# Substitutions in a minibinder against an OmpA-like domain-containing protein

The target is an OmpA-like domain-containing protein from Enterobacteriaceae.

Target sequence: MVKYYFICFSFISGISFAKPMEGMTTFNCENRSVTHSNSLIKNKKNDALNYDGTTRTVISQEAIARAKKTRLFLDHLDKLCSPRLAGEQSNYMEILQNQLKVSPQLIGSVYFSPASAHANRNRQDLSNIRNAIAQYSAEDYILLIVGSTDATGEDSFNDWLSLRRAQYLAHQVVAKNFDTFLIPLGKKGATDERLESNPRFRRADLYLLKKGI

Starting minibinder sequence: MSKVEKIQEALYELMKEAGVDPEDAEEMLHDVKDVDEGIITKEQAYPHFYHKNKDQVSKEVLEKAKEIFESL

All structures here are predicted, and every binding outcome is computed from them rather than measured.

## Helix 3 and the acidic face of helix 2

The interface with the target after p.Lys52Leu is plausibly less stable than that of the starting design, which remains the parent sequence. Lys52, in helix 3 of the binder, hydrogen-bonds to the backbone of target Pro114 and rests against Ala115. Leucine has no side-chain donor for that bond and only grazes Ala115. The binder also shifts: its Ile40 loses contact with target Trp160, its Gln44 trades its hydrogen bond to Trp160 for one through the backbone, and its Asp34 and Ile39 reach target His118 and His171, respectively. These gains apparently do not offset the losses.

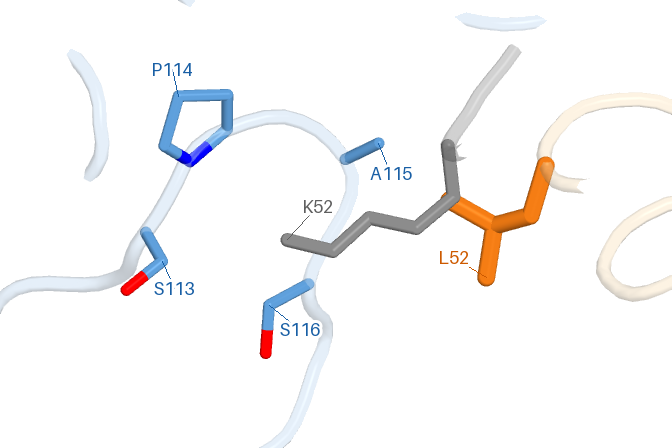
The p.Lys52Leu site, with the old side chain in gray, the new one in orange, and target Ser113, Pro114, Ala115 and Ser116 in blue. Here and below, any dashes link polar atoms that lie close in one sampled model; the discussion ignores those that don't recur across predictions.

With p.Asp31Glu on the binder, predicted binding is sharply down against the parent sequence. Asp31, in helix 2, forms a salt bridge with Arg164 on a target helix, whereas the glutamate variant cannot be placed reliably on the target. The charge is preserved and the side chain is only one methylene longer, which suggests that the position of the carboxylate matters as well as its charge.

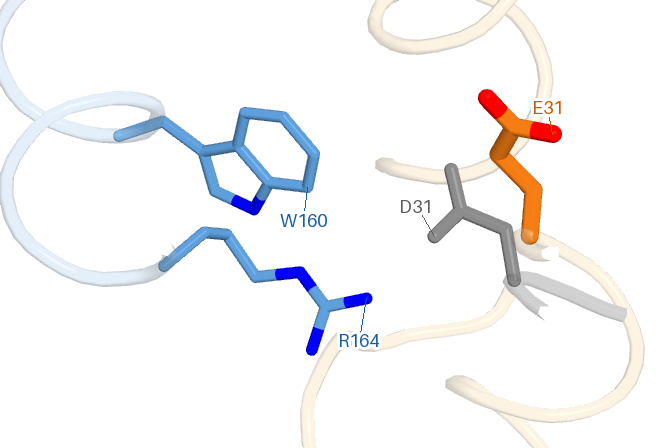
The p.Asp31Glu variant laid onto the pose of the parent sequence, beside target Trp160 and Arg164.

Versus the parent sequence, the p.Ala25Arg variant is predicted to be the stronger binder. Neither alanine nor arginine at this helix 2 position keeps a consistent contact with the target, so no direct interaction explains the gain. The pose adjusts, bringing binder Glu27 against target Ala117 while binder Gln44 loses its hydrogen bond to target Trp160. The benefit may therefore be indirect, arising from how helix 2 is seated. Arg25 is carried forward into the parent sequence.

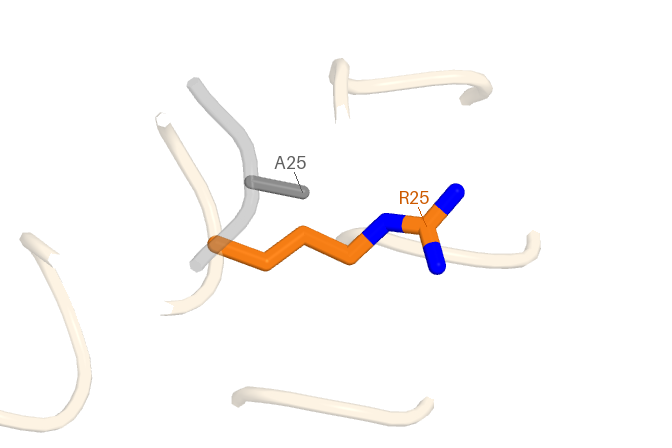
The p.Ala25Arg site, with no target residue near enough to be drawn.

With p.Asp34Trp introduced, the modelled affinity of the binder for the target falls steeply. Asp34 lies about one helical turn from Asp31 and shares its salt-bridge partner, target Arg164. In a shifted pose, tryptophan spreads across target Arg164, Gln167 and His171, but it carries no negative charge. Broader surface contact seems to be a poor exchange for pairing with the guanidinium group.

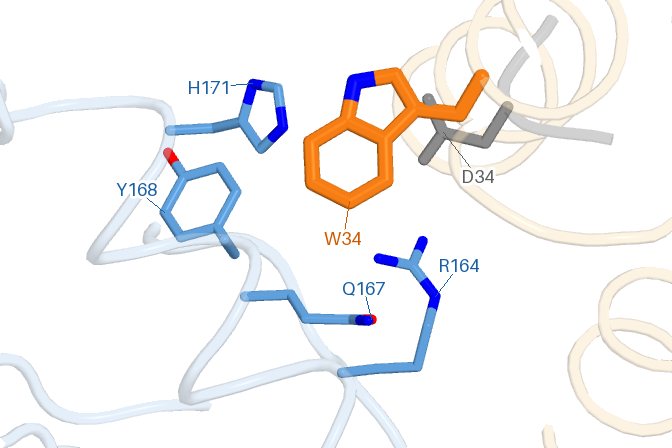
The p.Asp34Trp site with target Arg164, Gln167, Tyr168 and His171.

## The side facing the target's N-terminal segment

The interface after p.Leu29Gln is predicted to be less stable. In the starting design, Leu29 of binder helix 2 lies against target Phe9, but in the current parent sequence it has no persistent partner on the target, and glutamine finds none either. The pose moves, though the contacts do not account for the loss. One possibility is that leucine supports the binder's own hydrophobic packing, which a polar amide would disturb.

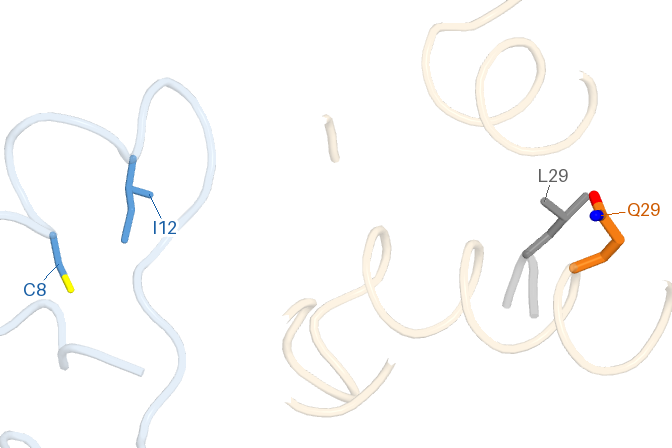
The p.Leu29Gln site with target Cys8 and Ile12.

Placing p.Glu9His on the binder leaves computed binding about level with the parent sequence. Glu9, in helix 1, meets target Met1, Val2 and Tyr4 in the starting design, but these contacts are no longer steady in the parent sequence. Histidine establishes no lasting contact, although the pose changes. The charge at this position thus appears to contribute little, and the substitution is not retained.

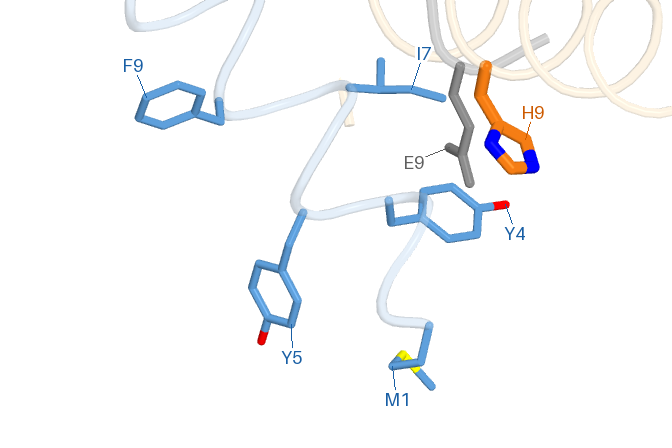
The p.Glu9His site with target Met1, Tyr4, Tyr5, Ile7 and Phe9.

## The target's helical face and the neighboring loop

Compared with the parent sequence, the p.His51Leu variant is expected to be a far weaker binder. His51, in binder helix 3, lies against target Phe157, and with leucine in its place no dependable bound arrangement emerges. Hydrophobicity alone is apparently insufficient beside this aromatic ring. A flat, polar imidazole may fit the site in a way that a branched aliphatic group cannot.

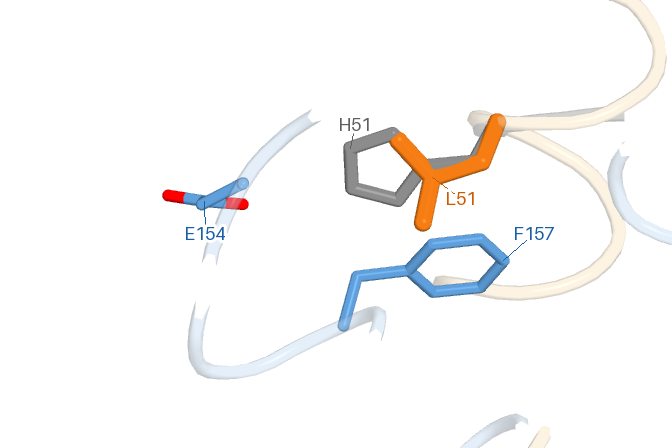
The p.His51Leu variant superimposed on the pose of the parent sequence, with target Glu154 and Phe157.

Once p.Asp31Leu is introduced, predicted affinity drops markedly. The substitution removes the binder carboxylate that pairs with target Arg164 from this position, and the complex no longer has a well-defined pose. Leucine resembles aspartate in length and branching but lacks its charge, while glutamate keeps the charge and alters the reach. Since both fare badly, the site probably requires a side chain that is both short and acidic.

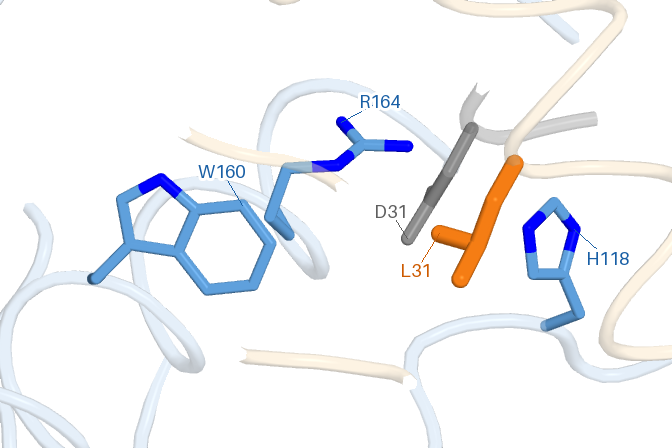
The p.Asp31Leu site with target His118, Trp160 and Arg164.

After p.Glu27Pro, the modelled interface is much less stable. Glu27 ties binder helix 2 to a target loop, hydrogen-bonding to Ser116 and the backbone of Ala117 while lying against both residues and His118. The proline variant has no convincing placement on the target. Proline cannot make these hydrogen bonds and also tends to distort helices, and this variant does not separate the two effects.

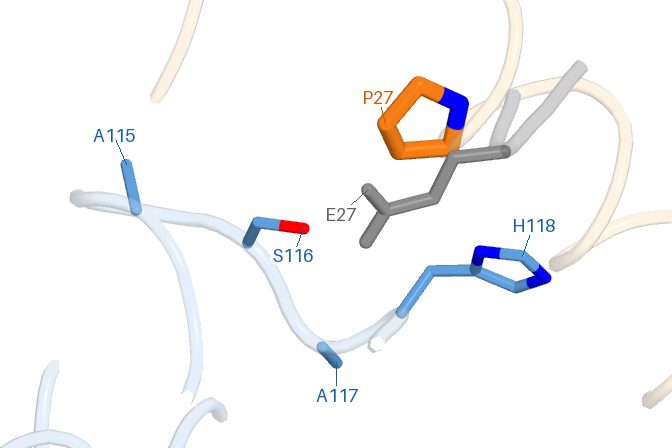
The p.Glu27Pro site with target Ala115, Ser116, Ala117 and His118.

With p.Glu23Asp on the binder, predicted binding is up relative to the parent sequence. This helix 2 residue only brushes target Asn120, both before and after the substitution, so its contacts offer little explanation. The pose does shift, and the shorter side chain may favor a better local geometry, as aspartate often does near the beginning of a helix. Asp23 joins Arg25 in the parent sequence.

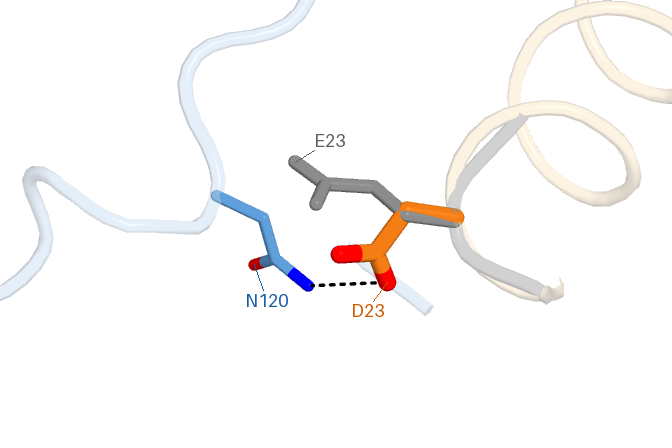
The p.Glu23Asp site with target Asn120, the previous binder being laid onto the new pose.

Against this parent sequence, the p.Ile40Trp variant is predicted to bind much more weakly. Ile40 sits in a binder loop and nestles against target Trp160 and Arg164, but with tryptophan there the binding mode becomes uncertain. A reasonable inference is that the space suits a compact hydrophobic group. A bulky indole could crowd Trp160 or displace the arginine with which binder Asp31 and Asp34 pair.

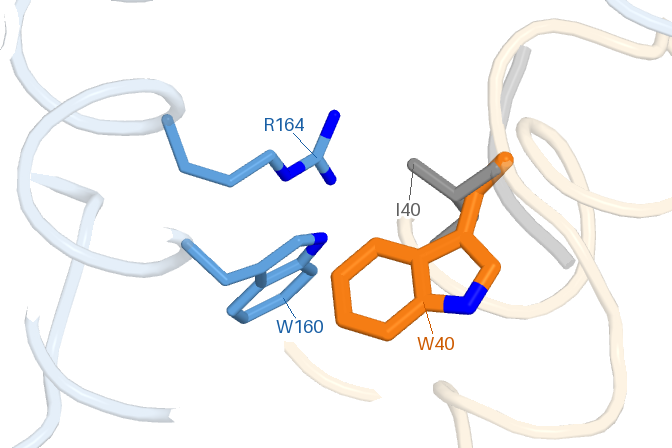
The p.Ile40Trp variant laid onto the pose of the parent sequence, with target Trp160 and Arg164.

With p.His51Gln introduced, computed affinity holds roughly steady. The pose moves, yet glutamine lies against target Phe157 as histidine does. Its amide is planar and polar, like the imidazole, which may explain why it is tolerated where leucine is not. It brings no clear advantage, and the parent sequence keeps His51.

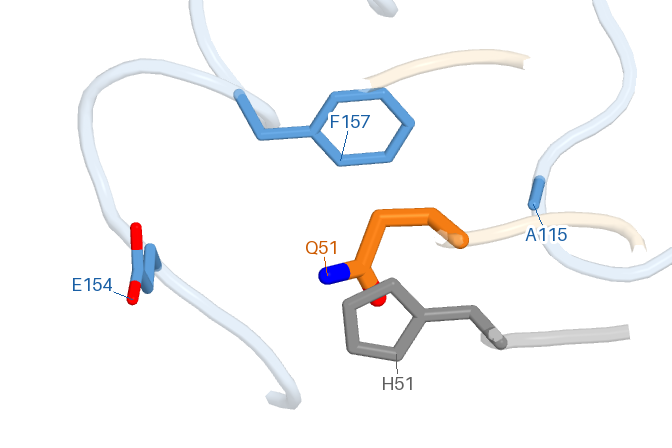
The p.His51Gln site with target Ala115, Glu154 and Phe157.

The interface following p.Asp34Leu is expected to be far less stable. The salt bridge from binder Asp34 to target Arg164 gives way to a glancing contact, and the binder is repositioned. Tryptophan and leucine differ greatly in size but both incur a large penalty here, pointing to the missing carboxylate as the likely common cause. Binder Asp31 is present in both variants and seems unable to compensate.

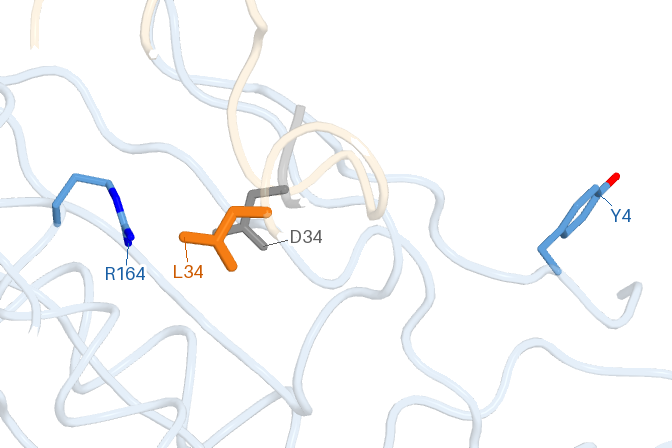
The p.Asp34Leu site with target Tyr4 and Arg164.

## Helix 3 and positions bordering the contact surface

When p.Lys52Leu is made on the binder that now carries Asp23 and Arg25, predicted binding goes up. In this parent sequence, Lys52 hydrogen-bonds to target Ser113 and the backbone of Pro114, and touches Ala115. Leucine gives up those bonds but, in an adjusted pose, settles against target Ala115 and Ser116. The same substitution is unfavorable in the starting design, where leucine scarcely reaches Ala115. The intervening substitutions may seat the binder so that nonpolar packing can outweigh the lost bonds, although their separate roles are unresolved. Leu52 is carried forward.

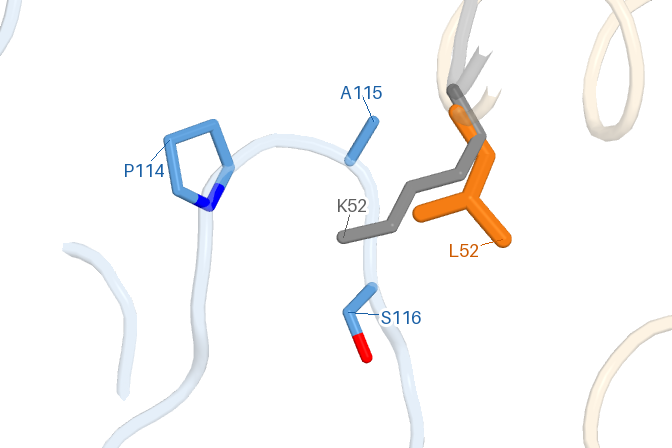
The p.Lys52Leu site with target Pro114, Ala115 and Ser116, the previous binder being laid onto the new pose.

Versus the updated parent sequence, the p.His51Gln variant is predicted to be the weaker binder. Both side chains again contact target Phe157 and the pose again shifts, so the contacts do not reveal why a previously neutral substitution now has a cost. The two backgrounds differ only at binder position 52. Perhaps the fit at position 51 becomes more important once the adjacent lysine no longer tethers helix 3 to the target loop.

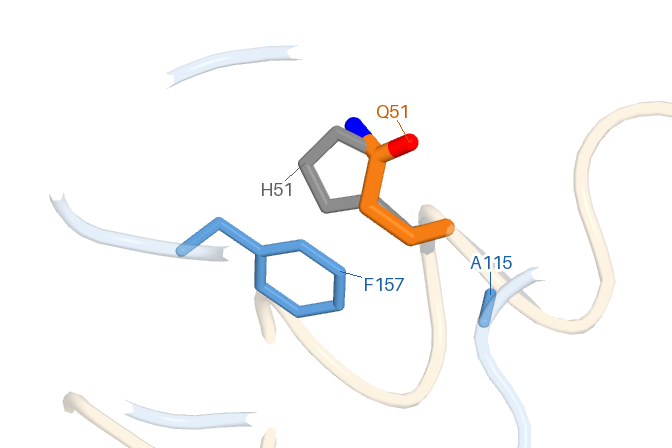
The p.His51Gln site with target Ala115 and Phe157, the previous binder being superimposed on the new pose.

On introduction of p.Ala45Gly, modelled affinity falls substantially. Neither residue at this position in binder helix 3 has a sustained contact with the target, so the loss cannot be traced to a direct interaction. Glycine removes a methyl group and makes the backbone more flexible. It may thereby loosen the helix that presents binder Gln44, His48 and His51, which would be consistent with the altered pose.

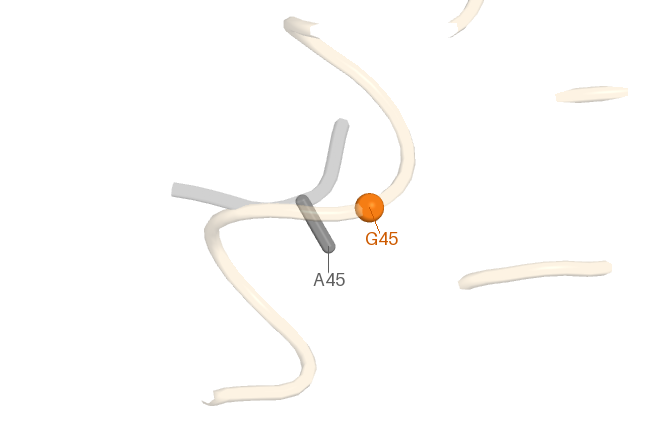
The p.Ala45Gly site, with no target residue close enough to appear.

The interface after p.Leu29Phe is computed to be much less stable. The pose changes, but neither leucine nor phenylalanine at this helix 2 position engages the target consistently, leaving the cause uncertain. Phenylalanine preserves hydrophobicity while adding a large, rigid ring. Taken with the glutamine variant, the result suggests that packing within the binder depends on the shape of leucine as well as its nonpolar character.

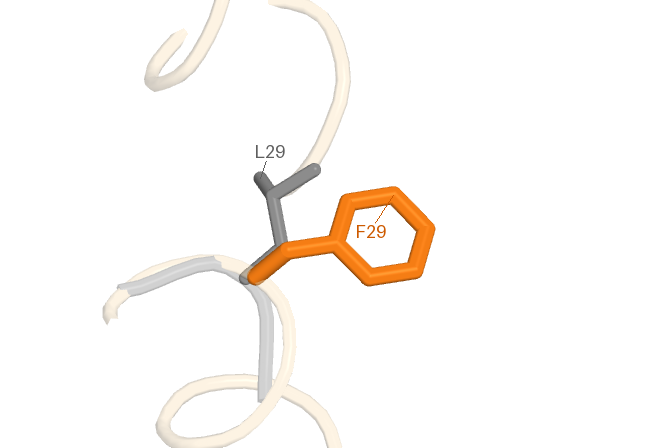
The p.Leu29Phe site, with the previous binder laid onto the new pose and no target residue within drawing range.

## The interface as a whole

The best design overall is p.Glu23Asp/p.Ala25Arg/p.Lys52Leu. It is predicted to bind far better than the starting design, and its interface is modelled with confidence.

Final minibinder sequence: MSKVEKIQEALYELMKEAGVDPDDREEMLHDVKDVDEGIITKEQAYPHFYHLNKDQVSKEVLEKAKEIFESL

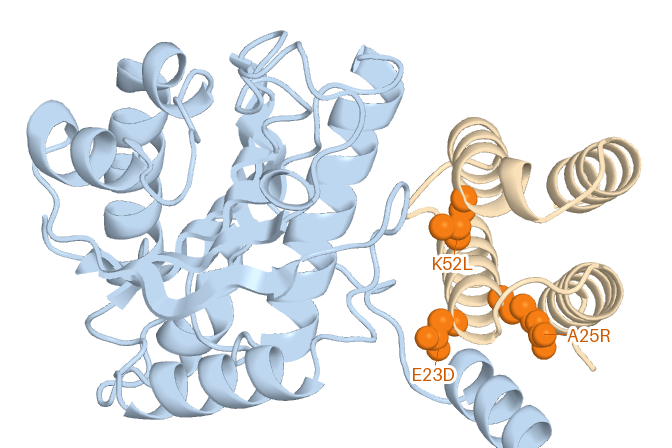
The whole final complex, with the target in pale blue, the binder in pale orange and the side chains of p.Glu23Asp/p.Ala25Arg/p.Lys52Leu as orange spheres.

The predictions favor a binder that engages both the target helix bearing Phe157, Trp160 and Arg164 and the target loop from Ala115 to Asn120. Target Arg164 is best served by aspartates at binder positions 31 and 34, with a compact isoleucine at position 40 resting against it and Trp160. In binder helix 3, Gln44 meets target Trp160, while His48 spans Phe157 and Trp160 and hydrogen-bonds to the backbone of Ala115, although no variant tests these two positions. Position 51 favors histidine against target Phe157, with glutamine tolerated only in the background containing Lys52.

Along the target loop, the models favor a hydrogen-bonding glutamate at binder position 27 and, when Asp23 and Arg25 are present, leucine at position 52. Binder His30 lies against target Phe17 and His118, and binder Glu37 and Ile39 against target Ala18, but their importance is untested. Binder Leu29 and Ala45 appear worth preserving even without steady target contacts. The predictions argue against removing the charge at position 31 or 34, lengthening the side chain at 31, placing bulky aromatics at 29 or 40, and introducing glutamine at 29, leucine at 51, proline at 27 or glycine at 45.